The target is a DUF402 domain-containing protein from Bacillales.

Target sequence: MTQRKYAARSSWKRIVKRHYRERYLETTSFTGYVTRLDLIEVTHPLLVRYSEQEIQIVGDGYSWLQQFPAGQKHVVTTMFNAHGQLIQSYIDICLRHGRDTTGIFWDDLFLDLVLLPSGECLILDADELETARETGLVNQDQYAAAWMEVEMLQHQIRTKELLFQPLALARVHHDLLNEA

Starting minibinder: NLEAIKEALAAAQEAIRVAKEQFGNLAKAVEEGKADAELIKASDRVYNELRAGHVQLENHLKASGGKFSQELKDSLAKLEVVMKKAKETLSDAE

Predicted complex (target, then binder):
Amino acid sequence: MTQRKYAARSSWKRIVKRHYRERYLETTSFTGYVTRLDLIEVTHPLLVRYSEQEIQIVGDGYSWLQQFPAGQKHVVTTMFNAHGQLIQSYIDICLRHGRDTTGIFWDDLFLDLVLLPSGECLILDADELETARETGLVNQDQYAAAWMEVEMLQHQIRTKELLFQPLALARVHHDLLNEA
Amino acid sequence: NLEAIKEALAAAQEAIRVAKEQFGNLAKAVEEGKADAELIKASDRVYNELRAGHVQLENHLKASGGKFSQELKDSLAKLEVVMKKAKETLSDAE
Repeated sequence: MTQRKYAARSSWKRIVKRHYRERYLETTSFTGYVTRLDLIEVTHPLLVRYSEQEIQIVGDGYSWLQQFPAGQKHVVTTMFNAHGQLIQSYIDICLRHGRDTTGIFWDDLFLDLVLLPSGECLILDADELETARETGLVNQDQYAAAWMEVEMLQHQIRTKELLFQPLALARVHHDLLNEA
Repeated sequence: NLEAIKEALAAAQEAIRVAKEQFGNLAKAVEEGKADAELIKASDRVYNELRAGHVQLENHLKASGGKFSQELKDSLAKLEVVMKKAKETLSDAE
């Protein structure tokens, strides 16, 4: 049983004022949903810590772009601060993503990658996925699929293959959704 | 089997106990404007333990053929109440 999450973040009470756009793209370089969530005003900043770095990912004027590559088992969230500077890209591994009556969603499989501006790539929550397999929250096929997706992504990112289009297109897709 | 059902019931009771403490701490932090990413992450982990317990009890209820059915239903109902409150507190914190 997976936990379904939504691109619009309607349940996030930290966001006082928001602007949300979504679009389905079919271009030569990308097919899938793209969403943009502008965090115009928030109650409190949100900071995350990786190794010894602390990074603010939520604040007034911040913007989150999400890309949902069709036929793939991940979602890419690229976060920009109030000055338009890239903070990080966060890749959720999922069982599926798509659209339901509530909105654009993904079914989370615990495992995540974080890409920092330094080029560092971190795997998150491998221990939580292992626990979920042991307790029956995910089955063996889901466990194996999550790791296969991470290994594929690490390979694409490590070899600097131009085929990992979400990162290359994040700024372009973010600007595209500014007009919607 | 009977031992697996007893273990699942005990695990669910422990998950509920841990969740009540964790989500009490999270709710207090939200009221004080101090809910940070580490606390939210720890609370997500505890919520996932509740979900795992719920899945295990549901599976045993389906397989039991009626044995321990009332104990399993009572524990599921208690888990569902705690899970609902936990989800609301997470929504407040996020």

All structures here are computed rather than measured, as is every judgment of whether an edit strengthens, weakens or preserves binding.

The first design carries G33F and ranks far worse than the start. Binder G33 sits in a loop that grazes target H44, and with phenylalanine there the binder cannot be placed reliably. In this sequence the loop may need glycine's flexibility or small size. The edit is dropped.

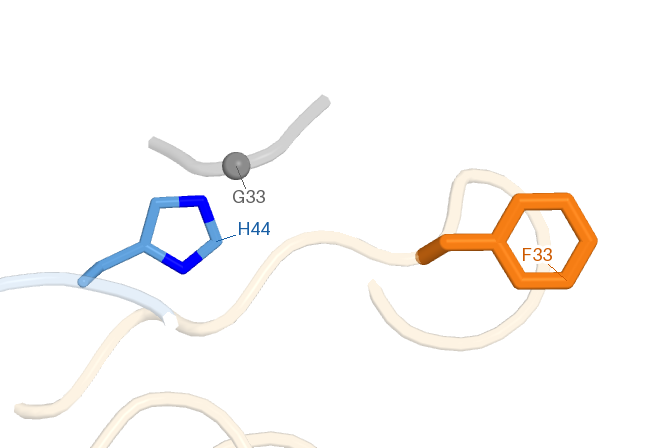
G33F overlaid on the earlier pose near target H44, with the old side chain gray, the new one orange and the target blue. Dashes in these pictures mark polar contacts in a single prediction; the text counts only contacts that most of the models share.

With N48Y, computed binding goes down sharply. N48, in binder helix 2, rests against target F110. Tyrosine could in principle stack on that ring, but no dependable pose emerges, which suggests there is too little room. N48 stays.

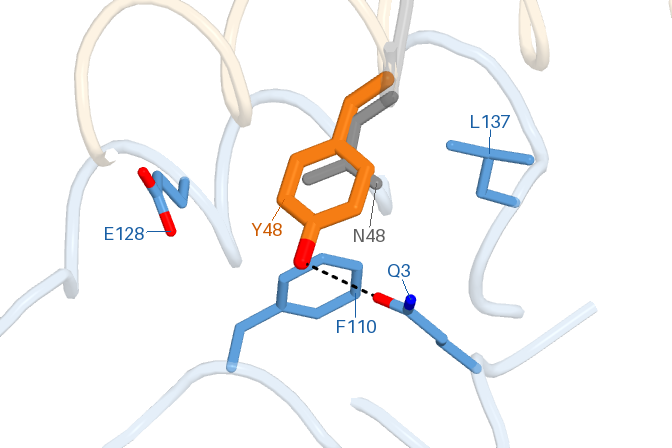
N48Y with target Q3, F110, E128 and L137.

Q13E is predicted to be neutral. Neither glutamine nor glutamate at this helix 1 position keeps contact with the target, so the added charge probably has little to act on. The start remains the best design so far.

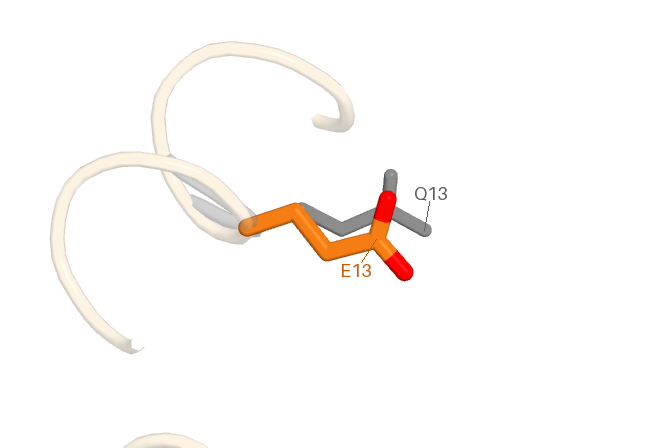
Q13E, with no target residue near enough to draw.

Together, I40G, N48W and R51V are predicted to be highly damaging and are discarded. In the start, these helix 2 residues reach different patches: I40 brushes target R14 and L46, N48 meets target F110, and R51 hydrogen-bonds to the backbone of target M1 while lying against Q3 and L137. The edited binder has no reliable pose. A helix loosened by glycine, crowding by tryptophan and the loss of arginine's reach could each contribute.

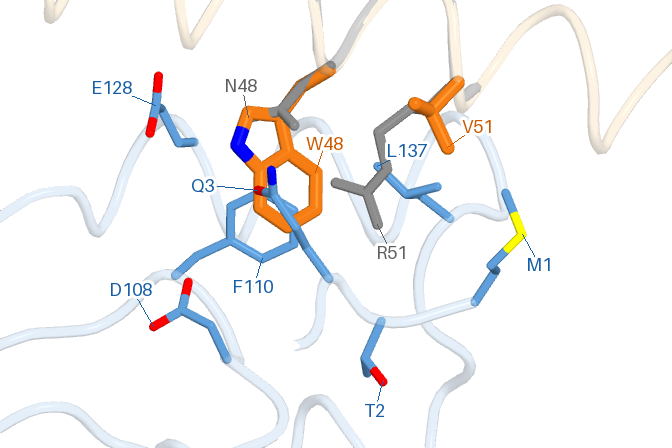
N48W and R51V on the earlier pose, with target M1, T2, Q3, D108, F110, E128 and L137.

D92S ranks better and becomes the best design so far. Near the end of binder helix 3, D92 forms a salt bridge with target K13. Serine instead nestles against K13, and their backbones share a hydrogen bond. This close fit seems to outweigh both the salt bridge and the hydrogen bonds that binder E94 loses to target W12 and R14.

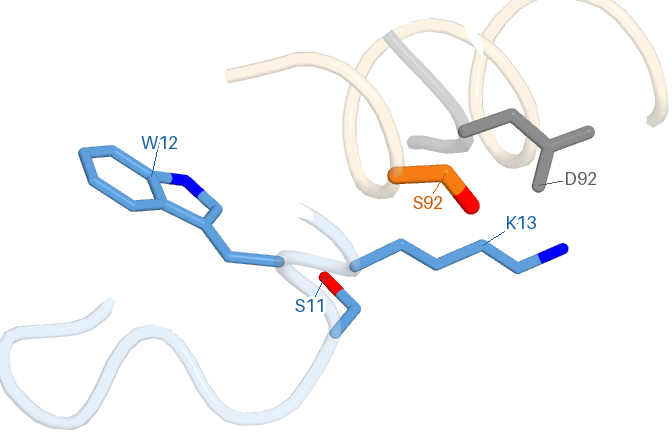
D92S with target S11, W12 and K13.

Adding A52I, S91W and E94Y is expected to reduce affinity greatly. Binder A52 fits against target T135 and L137, S91 skims target S11 and W12, and E94 lies on W12 and hydrogen-bonds to it through the backbone. All the replacements are bulkier, and the pose becomes uncertain. Crowding is plausible, though no single edit can be blamed, and none is kept.

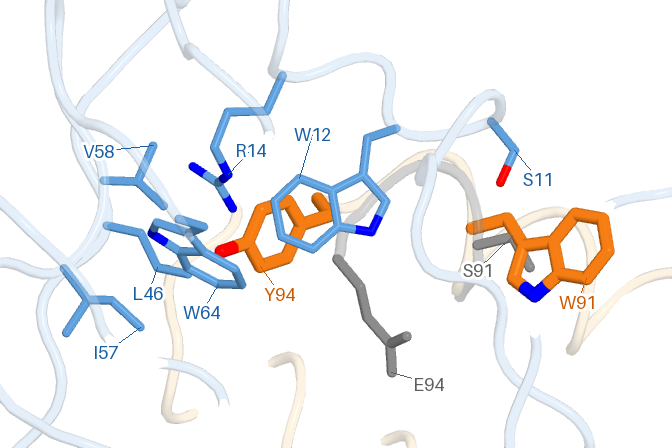
S91W and E94Y on the earlier pose, with target S11, W12, R14, L46, I57, V58 and W64.

The design with A37L and R45V ranks far worse and is set aside. In binder helix 2, A37 touches target V48, while R45 forms salt bridges with target D125, D127 and E128. After the edits, no convincing pose is found. Valine cannot pair with that acidic patch, which is a likely cause, although leucine may also be too large beside V48.

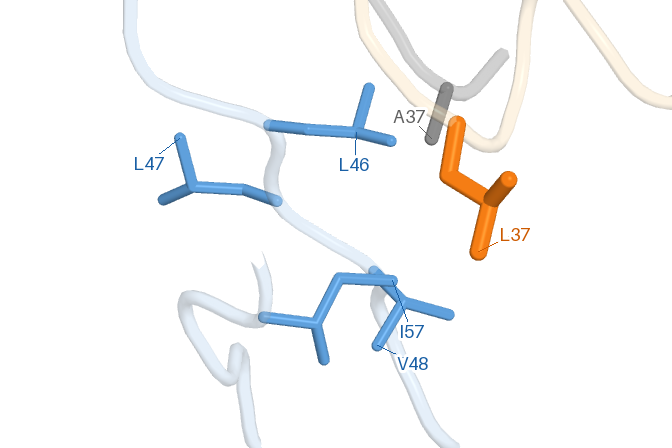
A37L with target L46, L47, V48 and I57.

K20E with S91D is predicted to be beneficial, and both edits are carried forward. Binder position 20, in helix 1, has no lasting target contact before or after, and position 91 still only skims target S11 and W12. Elsewhere, binder V30 gains contact with target K13, and R51 with target T2 and Q3. Binder A93 loses its backbone hydrogen bond to target R14, and E94 no longer lies against target W12. The edited residues' own contacts do not explain the gain.

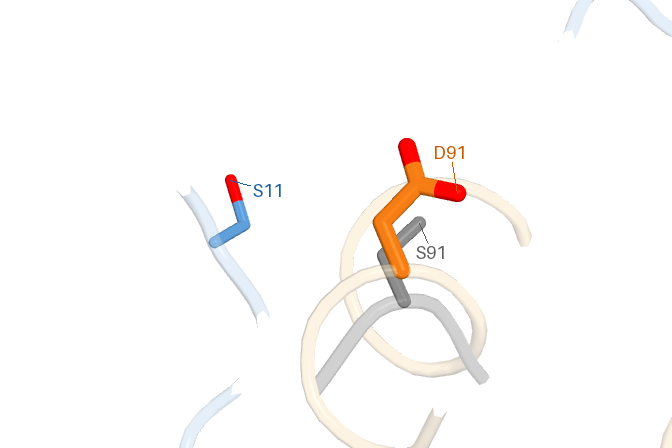
S91D beside target S11.

Computed binding drops steeply with S92N and A93L, so neither is kept. N92 still touches target K13 but lacks the backbone pairing that serine has, while L93 retains alanine's backbone hydrogen bond to target W12. Binder V30, G33 and Y47 also lose their contacts with target K13, H44 and Q3, respectively. Larger side chains at this helix end may together disturb how the binder sits.

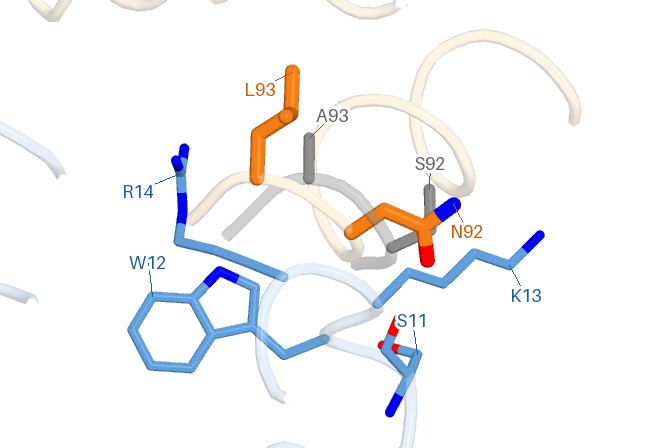
S92N and A93L with target S11, W12, K13 and R14.

R51T and D91L are predicted to be strongly deleterious, and the best design so far stands. Binder R51 hydrogen-bonds to the backbone of target M1 and lies along T2, Q3 and L137, whereas D91 hardly reaches target S11 and W12. The new binder cannot be placed with confidence. Threonine is probably too short to replace arginine, though its effect cannot be separated from that of D91L.

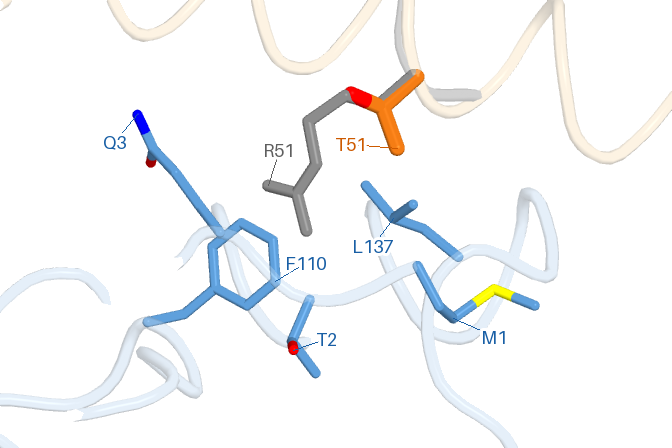
R51T on the earlier pose, with target M1, T2, Q3, F110 and L137.

A design combining D36L, D44N and Y47N ranks far worse and is dropped. Binder loop residue 36 gives up a faint contact with target L46. In helix 2, D44N removes a negative charge near target E128, which ought to help, but Y47N leaves only a glancing contact where the ring meets target Q3. Binder V30, A35 and K87 lose interactions with target K13, R14 and R4, respectively. Restored contacts from binder A93 to target R14 and from E94 to target W12 apparently cannot compensate.

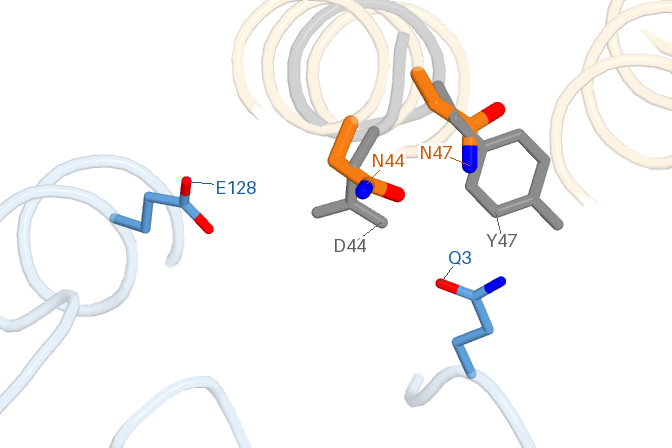
Y47N and D44N with target Q3 and E128.

With G33F, A52G and H54Y, computed binding goes up, giving a new best design so far. F33 keeps the loop's backbone hydrogen bond to target H44 and lays its ring against T43 and H44. In helix 2, G52 has lighter contact with target T135 than alanine does, and Y54 reaches target M1 where histidine has no steady partner. Binder R51 loses contact with target T2. The added aromatic surface may account for the gain, but no edit is isolated. Since G33F alone ranks far worse in the starting sequence, its effect appears to depend on the accompanying or previously kept edits.

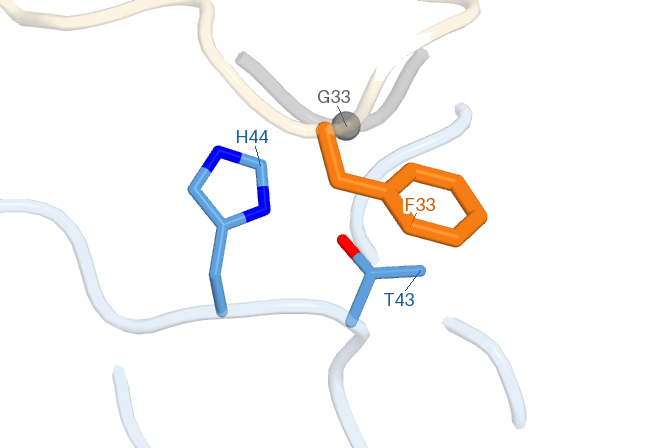
G33F with target T43 and H44.

K87L is expected to reduce affinity severely and is not kept. K87, in binder helix 3, donates a hydrogen bond to the backbone of target R4, which leucine's side chain cannot do. L87 instead meets target R171 and V172 in a shifted pose. Binder F33 and A35 lose their backbone hydrogen bonds to target H44, and V30 leaves target K13, suggesting that the lysine helps hold the whole binder in register.

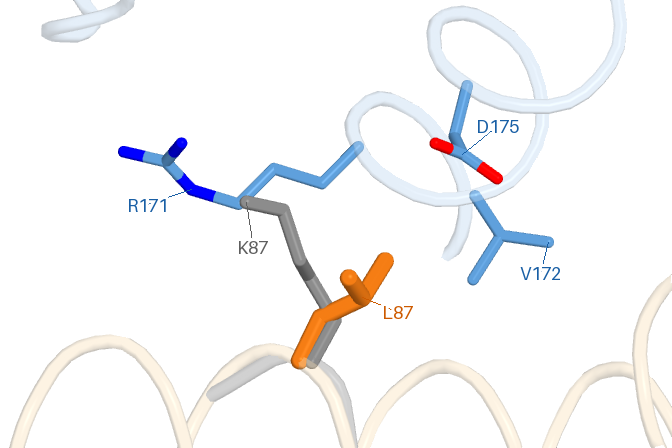
K87L with target R171, V172 and D175, the old binder overlaid on the new pose.

S92R is predicted to be tolerated, with no clear gain, so serine stays. Arginine keeps both the backbone pairing and the close contact with target K13. That so different a side chain serves about equally well suggests that the backbone interaction matters more here than size.

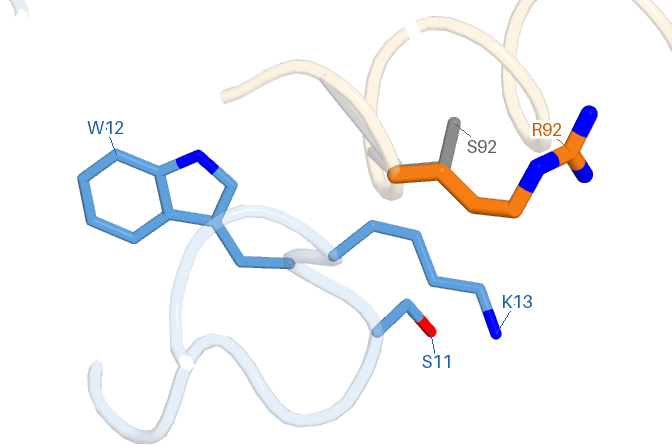
S92R with target S11, W12 and K13.

The pair S92V and E94V ranks worse and is left out. V92 keeps the backbone pairing with target K13 but no longer nestles against it. At the binder's terminus, E94 only grazes target R9 and W12, whereas V94 rests on W12 and makes a backbone hydrogen bond to target R14. Binder D91 also gains one to target S11. However, binder Y47 loses target Q3, and Y54 and M83 lose target M1, so gains at the tail may come at the expense of the fit around the target's N-terminus.

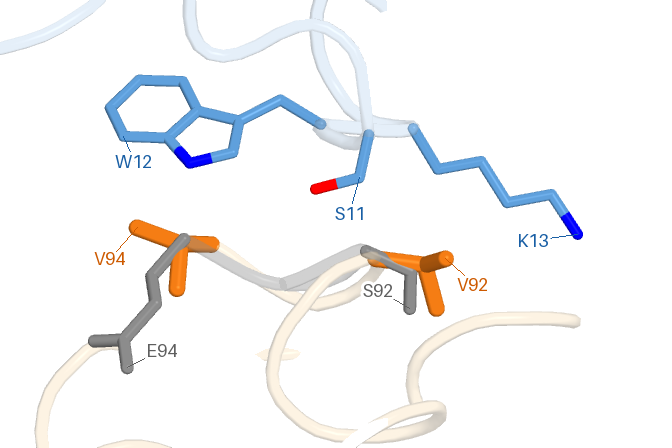
S92V and E94V with target S11, W12 and K13.

R51I alone is predicted to be very damaging, and arginine is retained. R51 hydrogen-bonds to the backbone of target M1 and lies against M1 and L137. Isoleucine is shorter, branched and has no side-chain donor, and it yields no trustworthy pose. Hydrophobic character alone seems insufficient here.

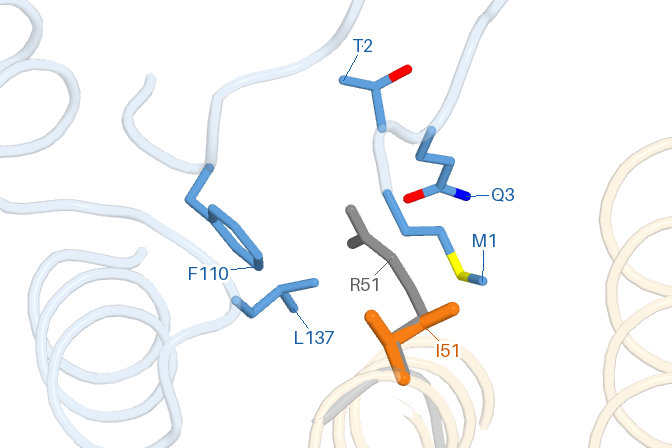
R51I on the earlier pose, with target M1, T2, Q3, F110 and L137.

R45K with R51W sends computed binding far down, and neither edit is adopted. K45 keeps the salt bridge to target D127 but loses those to D125 and E128, perhaps because its amine spans less than arginine's guanidinium. W51 covers target M1, T2, Q3 and L137 but lacks the hydrogen bond to M1. Binder N48, Y54 and V55 also lose interactions with target E128, M1 and G136, respectively. Either edit, or both, could be responsible.

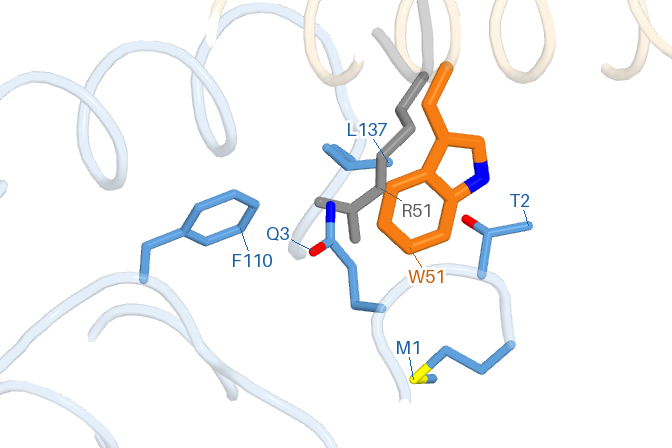
R51W with target M1, T2, Q3, F110 and L137.

The best design overall carries K20E, G33F, A52G, H54Y, S91D and D92S. It ranks far better than the start, and its interface is predicted with confidence.

Final sequence: NLEAIKEALAAAQEAIRVAEEQFGNLAKAVEEFKADAELIKASDRVYNELRGGYVQLENHLKASGGKFSQELKDSLAKLEVVMKKAKETLDSAE

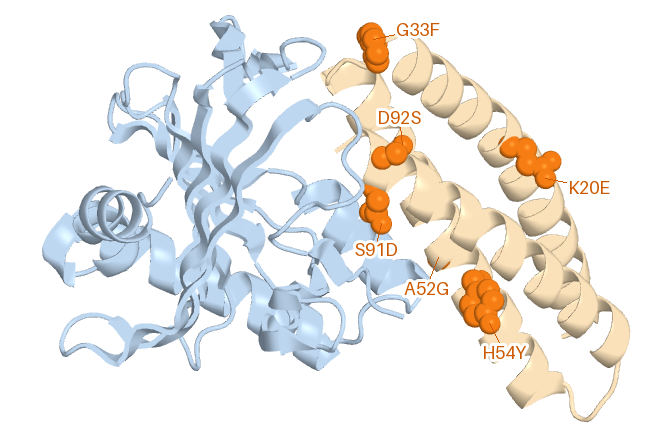
The final complex, with the target pale blue, the binder pale orange and side chains that differ from the start as orange spheres.

The predictions favor a binder whose helix 2 carries the interface with long, basic side chains. Binder K41 and R45 pair with the target's acidic patch of D125, D127 and E128, and R51 combines a hydrogen bond to the backbone of target M1 with contact to L137. Between them, a compact polar residue, N48, suits target F110 and E128. Binder Y47, Y54 and M83 add aromatic or hydrophobic surface around the target's N-terminus, while K87 supplies a donor for the backbone of target R4.

At the edges, the favored contacts largely involve backbone: binder F33 and A35 with target H44, and position 92, as serine or arginine, with target K13. The ring at 33 is favored only in combination with other edits. The predictions argue against a large aromatic at 48, hydrophobic replacements at 51 or 87, and tail edits that loosen contacts elsewhere. Replacing R45 also looks unfavorable, though that evidence comes only from combined edits.